An aspartate on a helix of an archaeal adenylate kinase marked the target site, with other acidic residues on one side and a hydrophobic patch of leucine, methionine and isoleucine on the other. A 91-residue minibinder lay across this surface on four β-strands. Binding was never measured, and every structure and outcome described here is a computational prediction.

Target sequence: MKVVVVAGIPGSGSTTVLKHALKETDYVHVNYGDVMLEIALGMELVEERDSMRKLPPETQKKIQKKAAKAIRERSAESNIIVDTHCTIRTPSGFLPGLPQWVLGELQPDMFILIEADGDEILMRRISDTTRTRDSERLNDIKLHQEMNRATAMAYAVYTGATVKIIENHNDRLDEPVNQMKETLMR

Starting binder: GNDPDDEIVKQEVEILKRPSKDSDGKPVEVVTIYVQVTKKSGRKVELAIRVIRNQEGQFKVIVRASDPDITDADEAIIDAAKKIAILLLLQ

Predicted structure:
Amino acid sequence: MKVVVVAGIPGSGSTTVLKHALKETDYVHVNYGDVMLEIALGMELVEERDSMRKLPPETQKKIQKKAAKAIRERSAESNIIVDTHCTIRTPSGFLPGLPQWVLGELQPDMFILIEADGDEILMRRISDTTRTRDSERLNDIKLHQEMNRATAMAYAVYTGATVKIIENHNDRLDEPVNQMKETLMR
Amino acid sequence: GNDPDDEIVKQEVEILKRPSKDSDGKPVEVVTIYVQVTKKSGRKVELAIRVIRNQEGQFKVIVRASDPDITDADEAIIDAAKKIAILLLLQ
């Protein structure tokens, strides 16, 4: 059974594309952060999601590994698509969202990047009252998507996976949805 | 917030003009103007103005603001950006 990783920066529409594509596929959707939170709660390391970032680095690594193992184990019974971050922008630079100890356990077969034009992402972010707002400018958004592409290829070198880029343009949702369905049906 | 005494001290502008397609897949042209407004207090307001010109020459305008409670000065920036975007689409 396959493990496919899906990522897109905030405002790319990756969640919406994924939701629609999954209606007609046998893939089980998993959010990586949700699995991590579930594990941390079960281990009594946190009481709620916002505390996850306060955990010591070694504890975060342990939870990340346990989440990757749990997702890989679920893939014995079904194809899994994992929703996560390809990179994380911080004040000191970009962090890989899937470090070596995650990739070693997860062993993804494919990475799918959902992208959009920078101005479309910016407009979506400004109007999205349900998210913590990024202060990225148009050029910063372009750089973040480029960094995701470069980093996904590094993940692919390590895992033997492929990288697929799907463009999610405004008012044409059926196009990325169909591309994702076709990709997942292979 | 809408505080008229919190004057604008800085405007940072980015402009993007590109081709696109409408929901029917027909070609359109888009201008997006993004403005970061810095107030005297240090507060930042983000404004985005997108103007779309279709093949019939009709314009569609979409405005977004990071704070729904914008000042008259912020509105003036939006109005100027709309005019600039339309001019860029007419050339």

Each round altered the best design so far, the incumbent, and was judged against it. Below, residues numbered above 100 belong to the target, including that aspartate, Asp119, and all others belong to the binder.

The first round put glycine in place of Glu14, a first-strand residue that lay against target Arg137 and Leu138 and hydrogen-bonded to the Leu138 backbone. The variant showed poorer predicted binding and was dropped. It could not be placed reliably on the target. Glycine probably gave up both the packing and the hydrogen bond, and may also have loosened the strand.

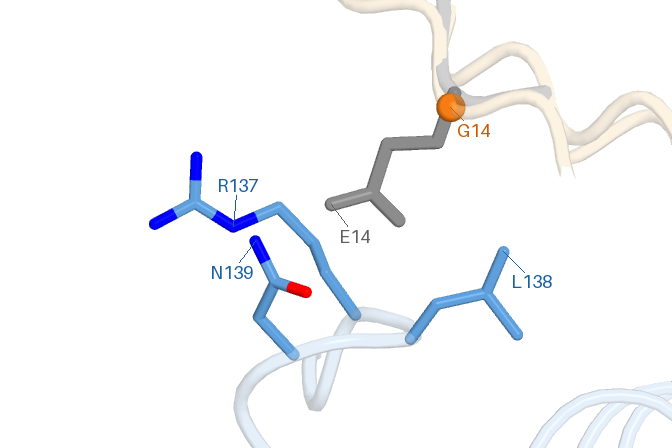
Glycine in place of Glu14 near target Arg137, Leu138 and Asn139, with the old side chain gray, the new residue orange and the target blue. Throughout, dashed lines are the polar contacts of just the one model drawn; the text goes by what most predictions agree on, which may be fewer bonds.

Round two tested arginine in place of Glu46, on the third strand, where the glutamate only grazed target Ile126, Arg133 and Asp134. Swapped into the incumbent, the change impaired modelled binding and was not kept. No dependable arrangement of the complex emerged. Repulsion from Arg133 is a possible cause, although such marginal contacts explain little.

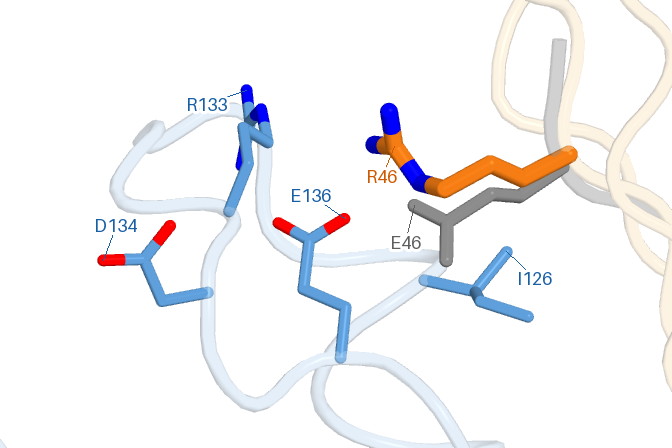
Arginine in place of Glu46, with target Ile126, Arg133, Asp134 and Glu136.

Round three combined leucine in place of Gln36 with lysine in place of Arg64. The glutamine, on the second strand, brushed target Ser135 and Arg137, while the arginine, on the fourth, rested on Met123, Ile126 and Ser127. For predicted binding the pair was beneficial, and both changes entered the incumbent. Leu36 made no persistent contact, whereas Lys64 stayed against Met123 and Ile126 and hydrogen-bonded to Ser127. Lysine may suit this spot by laying its hydrocarbon stem on the patch with its amine at the serine, but neither change was tested alone.

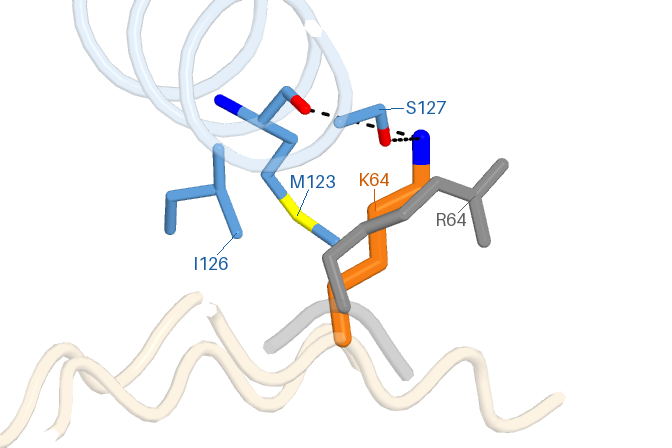
Lysine in place of Arg64, with target Met123, Ile126 and Ser127.

Round four placed tyrosine at the position of Arg50, on the third strand. In the incumbent, this arginine formed a salt bridge with target Asp119, hydrogen-bonded to its backbone and touched Glu120 and Met123. Upon this change, the complex was predicted to form far less readily, so the arginine stayed. The variant had no well-defined position on the target. A rigid, bulky ring may have been unable to reach Asp119 while fitting beside Met123.

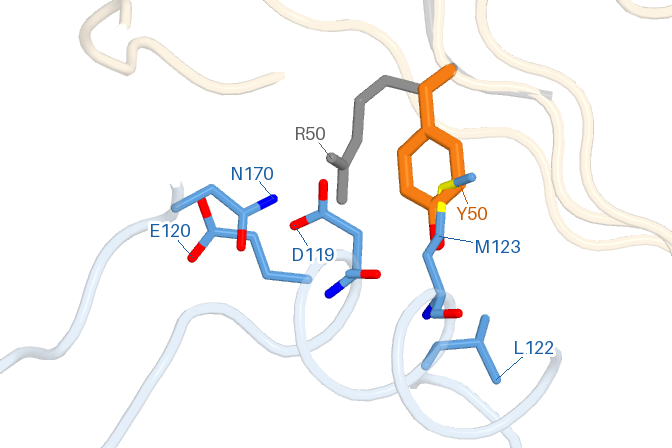
Tyrosine in place of Arg50, overlaid on the incumbent's pose, with target Asp119, Glu120, Leu122 and Met123.

Round five made two first-strand changes, alanine in place of Leu16 and lysine in place of Arg18. The leucine leaned on target Asp119, and the arginine formed salt bridges with Asp117, Asp119 and Glu120. When both were introduced, the modelled complex was much weaker, and neither was retained. Its geometry was uncertain. Alanine covers less surface, and lysine spans neighbouring carboxylates less easily than arginine, so either or both could have been responsible.

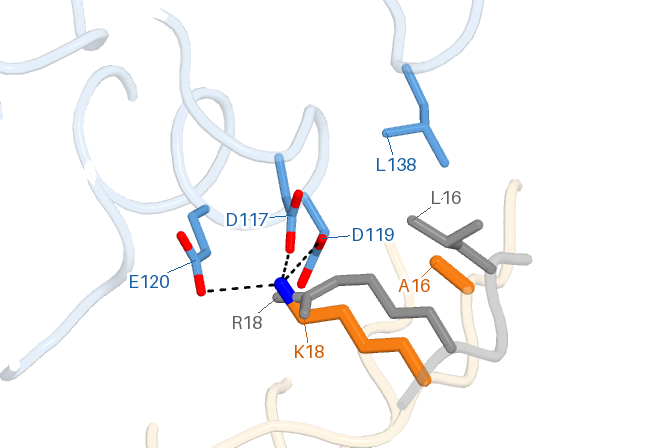
Lysine in place of Arg18 and alanine in place of Leu16, with target Asp117, Asp119, Glu120 and Leu138.

Round six examined glutamine in place of Arg50, the residue paired with target Asp119 and lying against Glu120 and Met123. The prediction was greatly enhanced binding, and the variant became the incumbent. Gln50 hydrogen-bonded to Asp119 and kept the contact with Met123. Meanwhile, binder Arg18 settled against Asp119 and gave up its salt bridge to Glu120. A compact, flexible amide plausibly fitted better than arginine or tyrosine, and avoided crowding another positive charge around the aspartate.

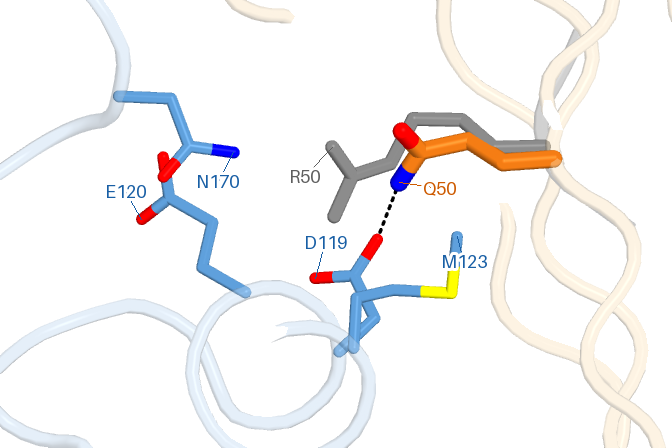
Glutamine in place of Arg50, with target Asp119, Glu120, Met123 and Asn170.

Round seven paired aspartate in place of Leu16 with valine in place of Gln50. The leucine now touched target Asp119 and Lys142, while the glutamine linked Asp119 and Met123. The variant showed far poorer computed binding and was set aside. No trustworthy contacts could be assigned. Aspartate would bring a like charge up to Asp119, and a valine side chain cannot hydrogen-bond, but their shares of the loss could not be separated.

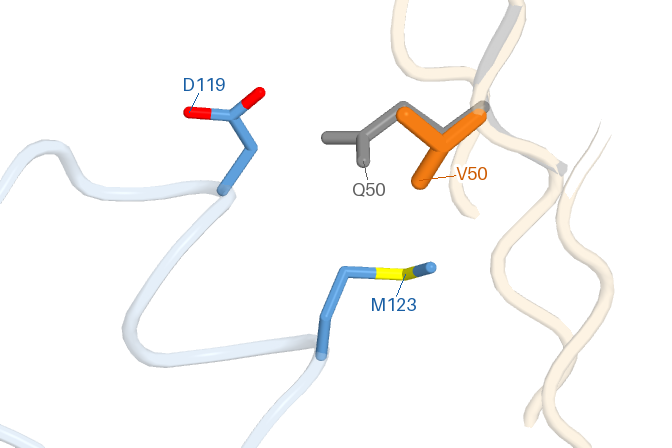
Valine in place of Gln50, overlaid on the incumbent's pose, with target Asp119 and Met123.

Round eight tried valine in place of Arg18, which lay against target Asp117 and Asp119 and formed salt bridges with both. Made in the incumbent, this change severely impaired predicted binding and was rejected. The binder's placement became unreliable. Although valine suits a β-strand, it presumably lacked the reach and charge that these aspartates favored.

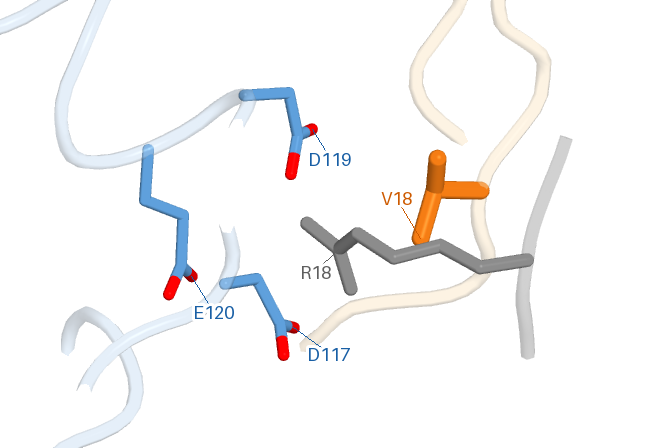
Valine in place of Arg18, with target Asp117, Asp119 and Glu120.

Round nine put glutamate in place of Pro27, a second-strand residue with no lasting target contact. For modelled binding the change was essentially neutral, and the proline remained. The glutamate also failed to engage the target, consistent with a position outside the interface.

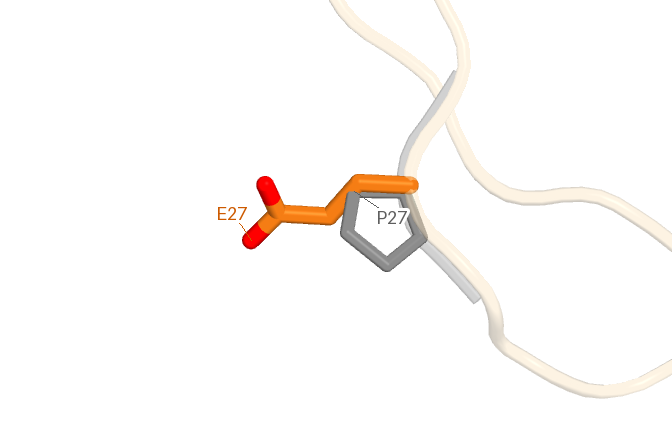
Glutamate in place of Pro27, with no target residue near enough to be drawn.

Round ten tested tyrosine in place of Thr32, on the second strand, where the threonine touched and hydrogen-bonded to target Asp119. Upon this change, the complex was expected to form less readily, and the incumbent stood. The ring contacted Asp119, Leu122 and Met123, but the hydrogen bond was gone. Binder Tyr34 lost contact with Leu122, and Glu14 lost the hydrogen bonds it had by then made to Asn139. New contacts from binder Leu16 to Leu138 and from Glu46 to Arg131 evidently did not compensate. The larger residue probably disturbed the fit of its neighbours.

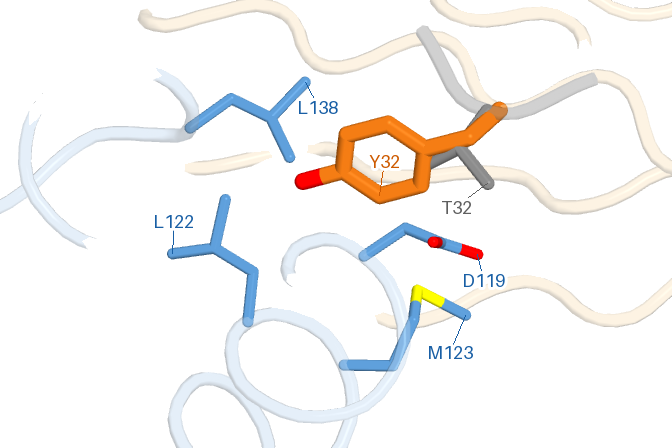
Tyrosine in place of Thr32, with target Asp119, Leu122, Met123 and Leu138.

Round eleven put glutamate in place of Lys44, a third-strand residue that did not consistently reach the target. When it was introduced, the predicted complex was about as tight as before, and the lysine was kept. Glu44 likewise found no regular partner, although binder Glu46 gained a salt bridge to target Arg131. The charge at position 44 seemed to matter little.

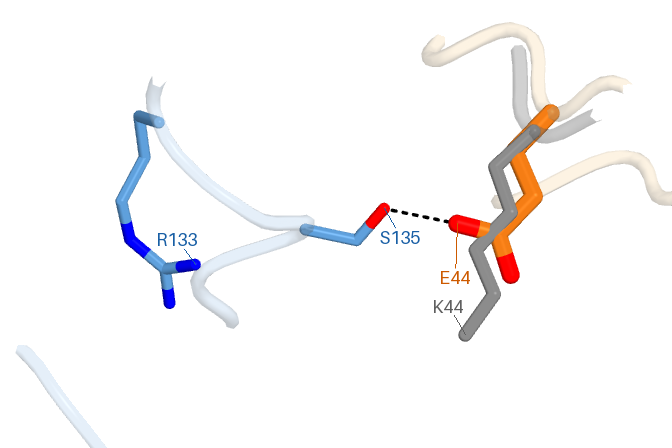
Glutamate in place of Lys44, with target Arg133 and Ser135.

Round twelve looked at glycine in place of Ser20, a first-strand residue without a stable target contact. The computed verdict was enhanced binding, and the change was carried forward. Gly20 made no sustained contact itself, but the backbone of binder Asp22 gained a hydrogen bond to target Arg172, and Glu14 came to rest against Asn139. The benefit was probably indirect, with a more flexible backbone letting nearby residues adjust to the target loop.

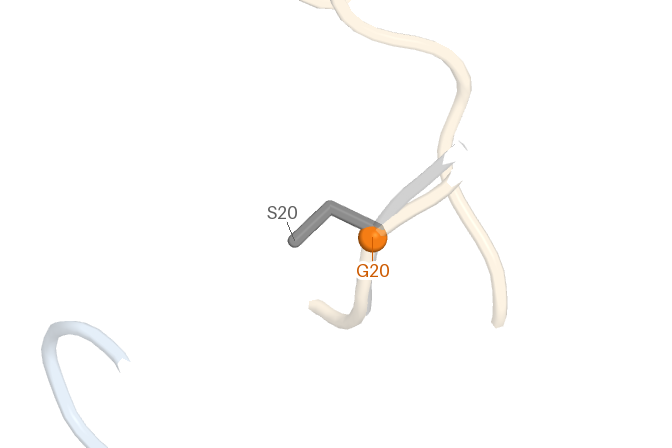
Glycine in place of Ser20, with no target residue close enough to be shown.

Round thirteen tried glycine in place of Ala48, whose methyl group met target Met123 from the third strand. The variant showed roughly unchanged predicted binding and was not adopted. Gly48 only skimmed Met123 and Ile126, and binder Glu14 lost its hold on Asn139. However, binder Thr32 reached Met123, and Glu14 and Glu46 formed salt bridges with Arg137 and Arg131, respectively. These gains and losses may have cancelled.

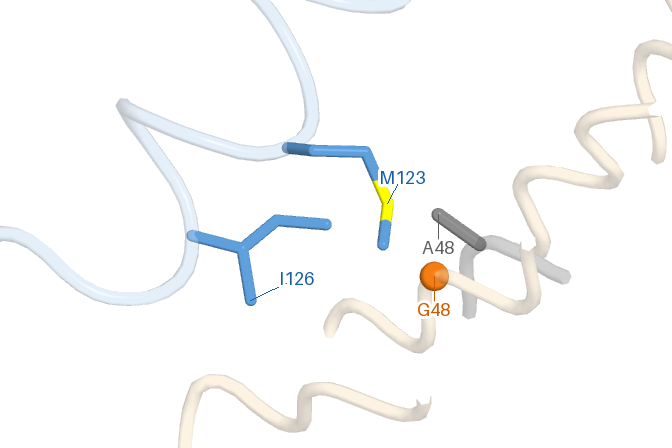
Glycine in place of Ala48, with target Met123 and Ile126.

Round fourteen tested glutamine in place of Arg18, the salt-bridge partner of target Asp117 and Asp119. Swapped into the incumbent, it sharply impaired modelled binding and was discarded. No convincing bound arrangement was found. Glutamine can donate hydrogen bonds but is shorter and uncharged, which suggested that polarity alone was insufficient here.

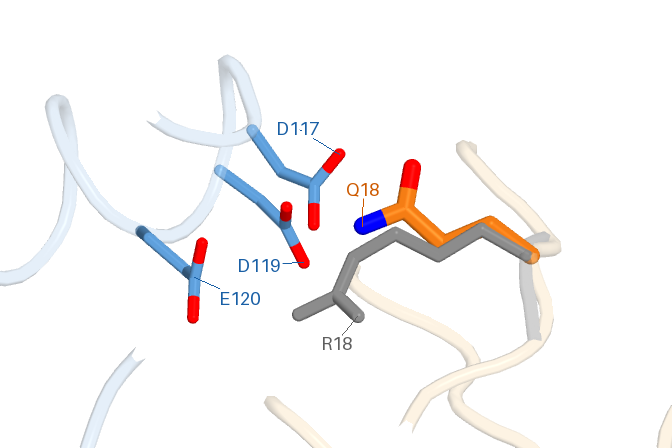
Glutamine in place of Arg18, overlaid on the incumbent's pose, with target Asp117, Asp119 and Glu120.

Round fifteen put glutamate in place of Arg18, facing the same target aspartates. For predicted binding this was highly detrimental, and the arginine was retained. The variant could not be positioned with confidence. A carboxylate would both forfeit the salt bridges and probably be repelled by the acidic cluster.

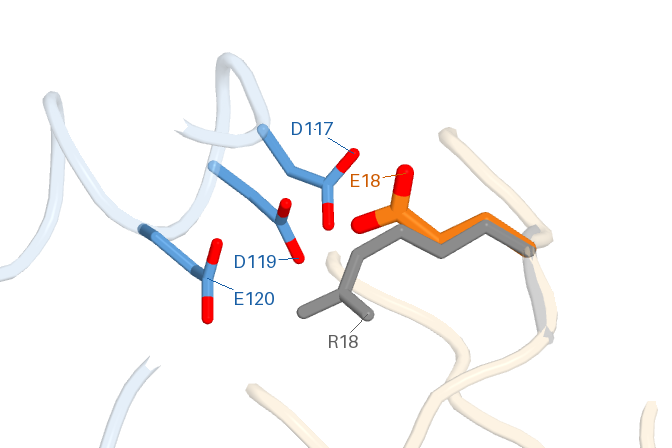
Glutamate in place of Arg18, overlaid on the incumbent's pose, with target Asp117, Asp119 and Glu120.

The best design overall was that of round twelve, carrying Gly20, Leu36, Gln50 and Lys64. Its interface was modelled with confidence, and it was predicted to bind far better than the starting design.

Final binder: GNDPDDEIVKQEVEILKRPGKDSDGKPVEVVTIYVLVTKKSGRKVELAIQVIRNQEGQFKVIVKASDPDITDADEAIIDAAKKIAILLLLQ

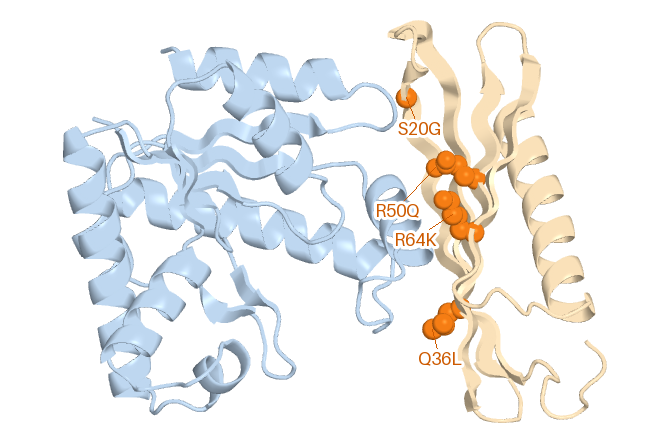
The final complex, with the target pale blue, the binder pale orange and side chains that differ from the start as orange spheres.

Taken together, the predictions favored a binder that surrounded target Asp119 with complementary side chains. These were arginine at position 18, which also reached Asp117, compact neutral hydrogen-bond donors at 32 and 50, and probably leucine at 16, although that position was never changed alone. Glutamate at 14 held the target segment from Arg137 to Asn139, beside the untested Glu12. The hydrophobic patch around Met123 and Ile126 was covered by binder Tyr34 and Ile62, also untested, by Ala48, where glycine was tolerated, and by Lys64, which was favored jointly with Leu36. Glycine was preferred to serine at 20, while positions 27 and 44 accepted glutamate without benefit. The predictions argued against neutral or acidic residues at 18, bulky rings at 32 or 50, removal of the side chain at 14, and arginine at 46.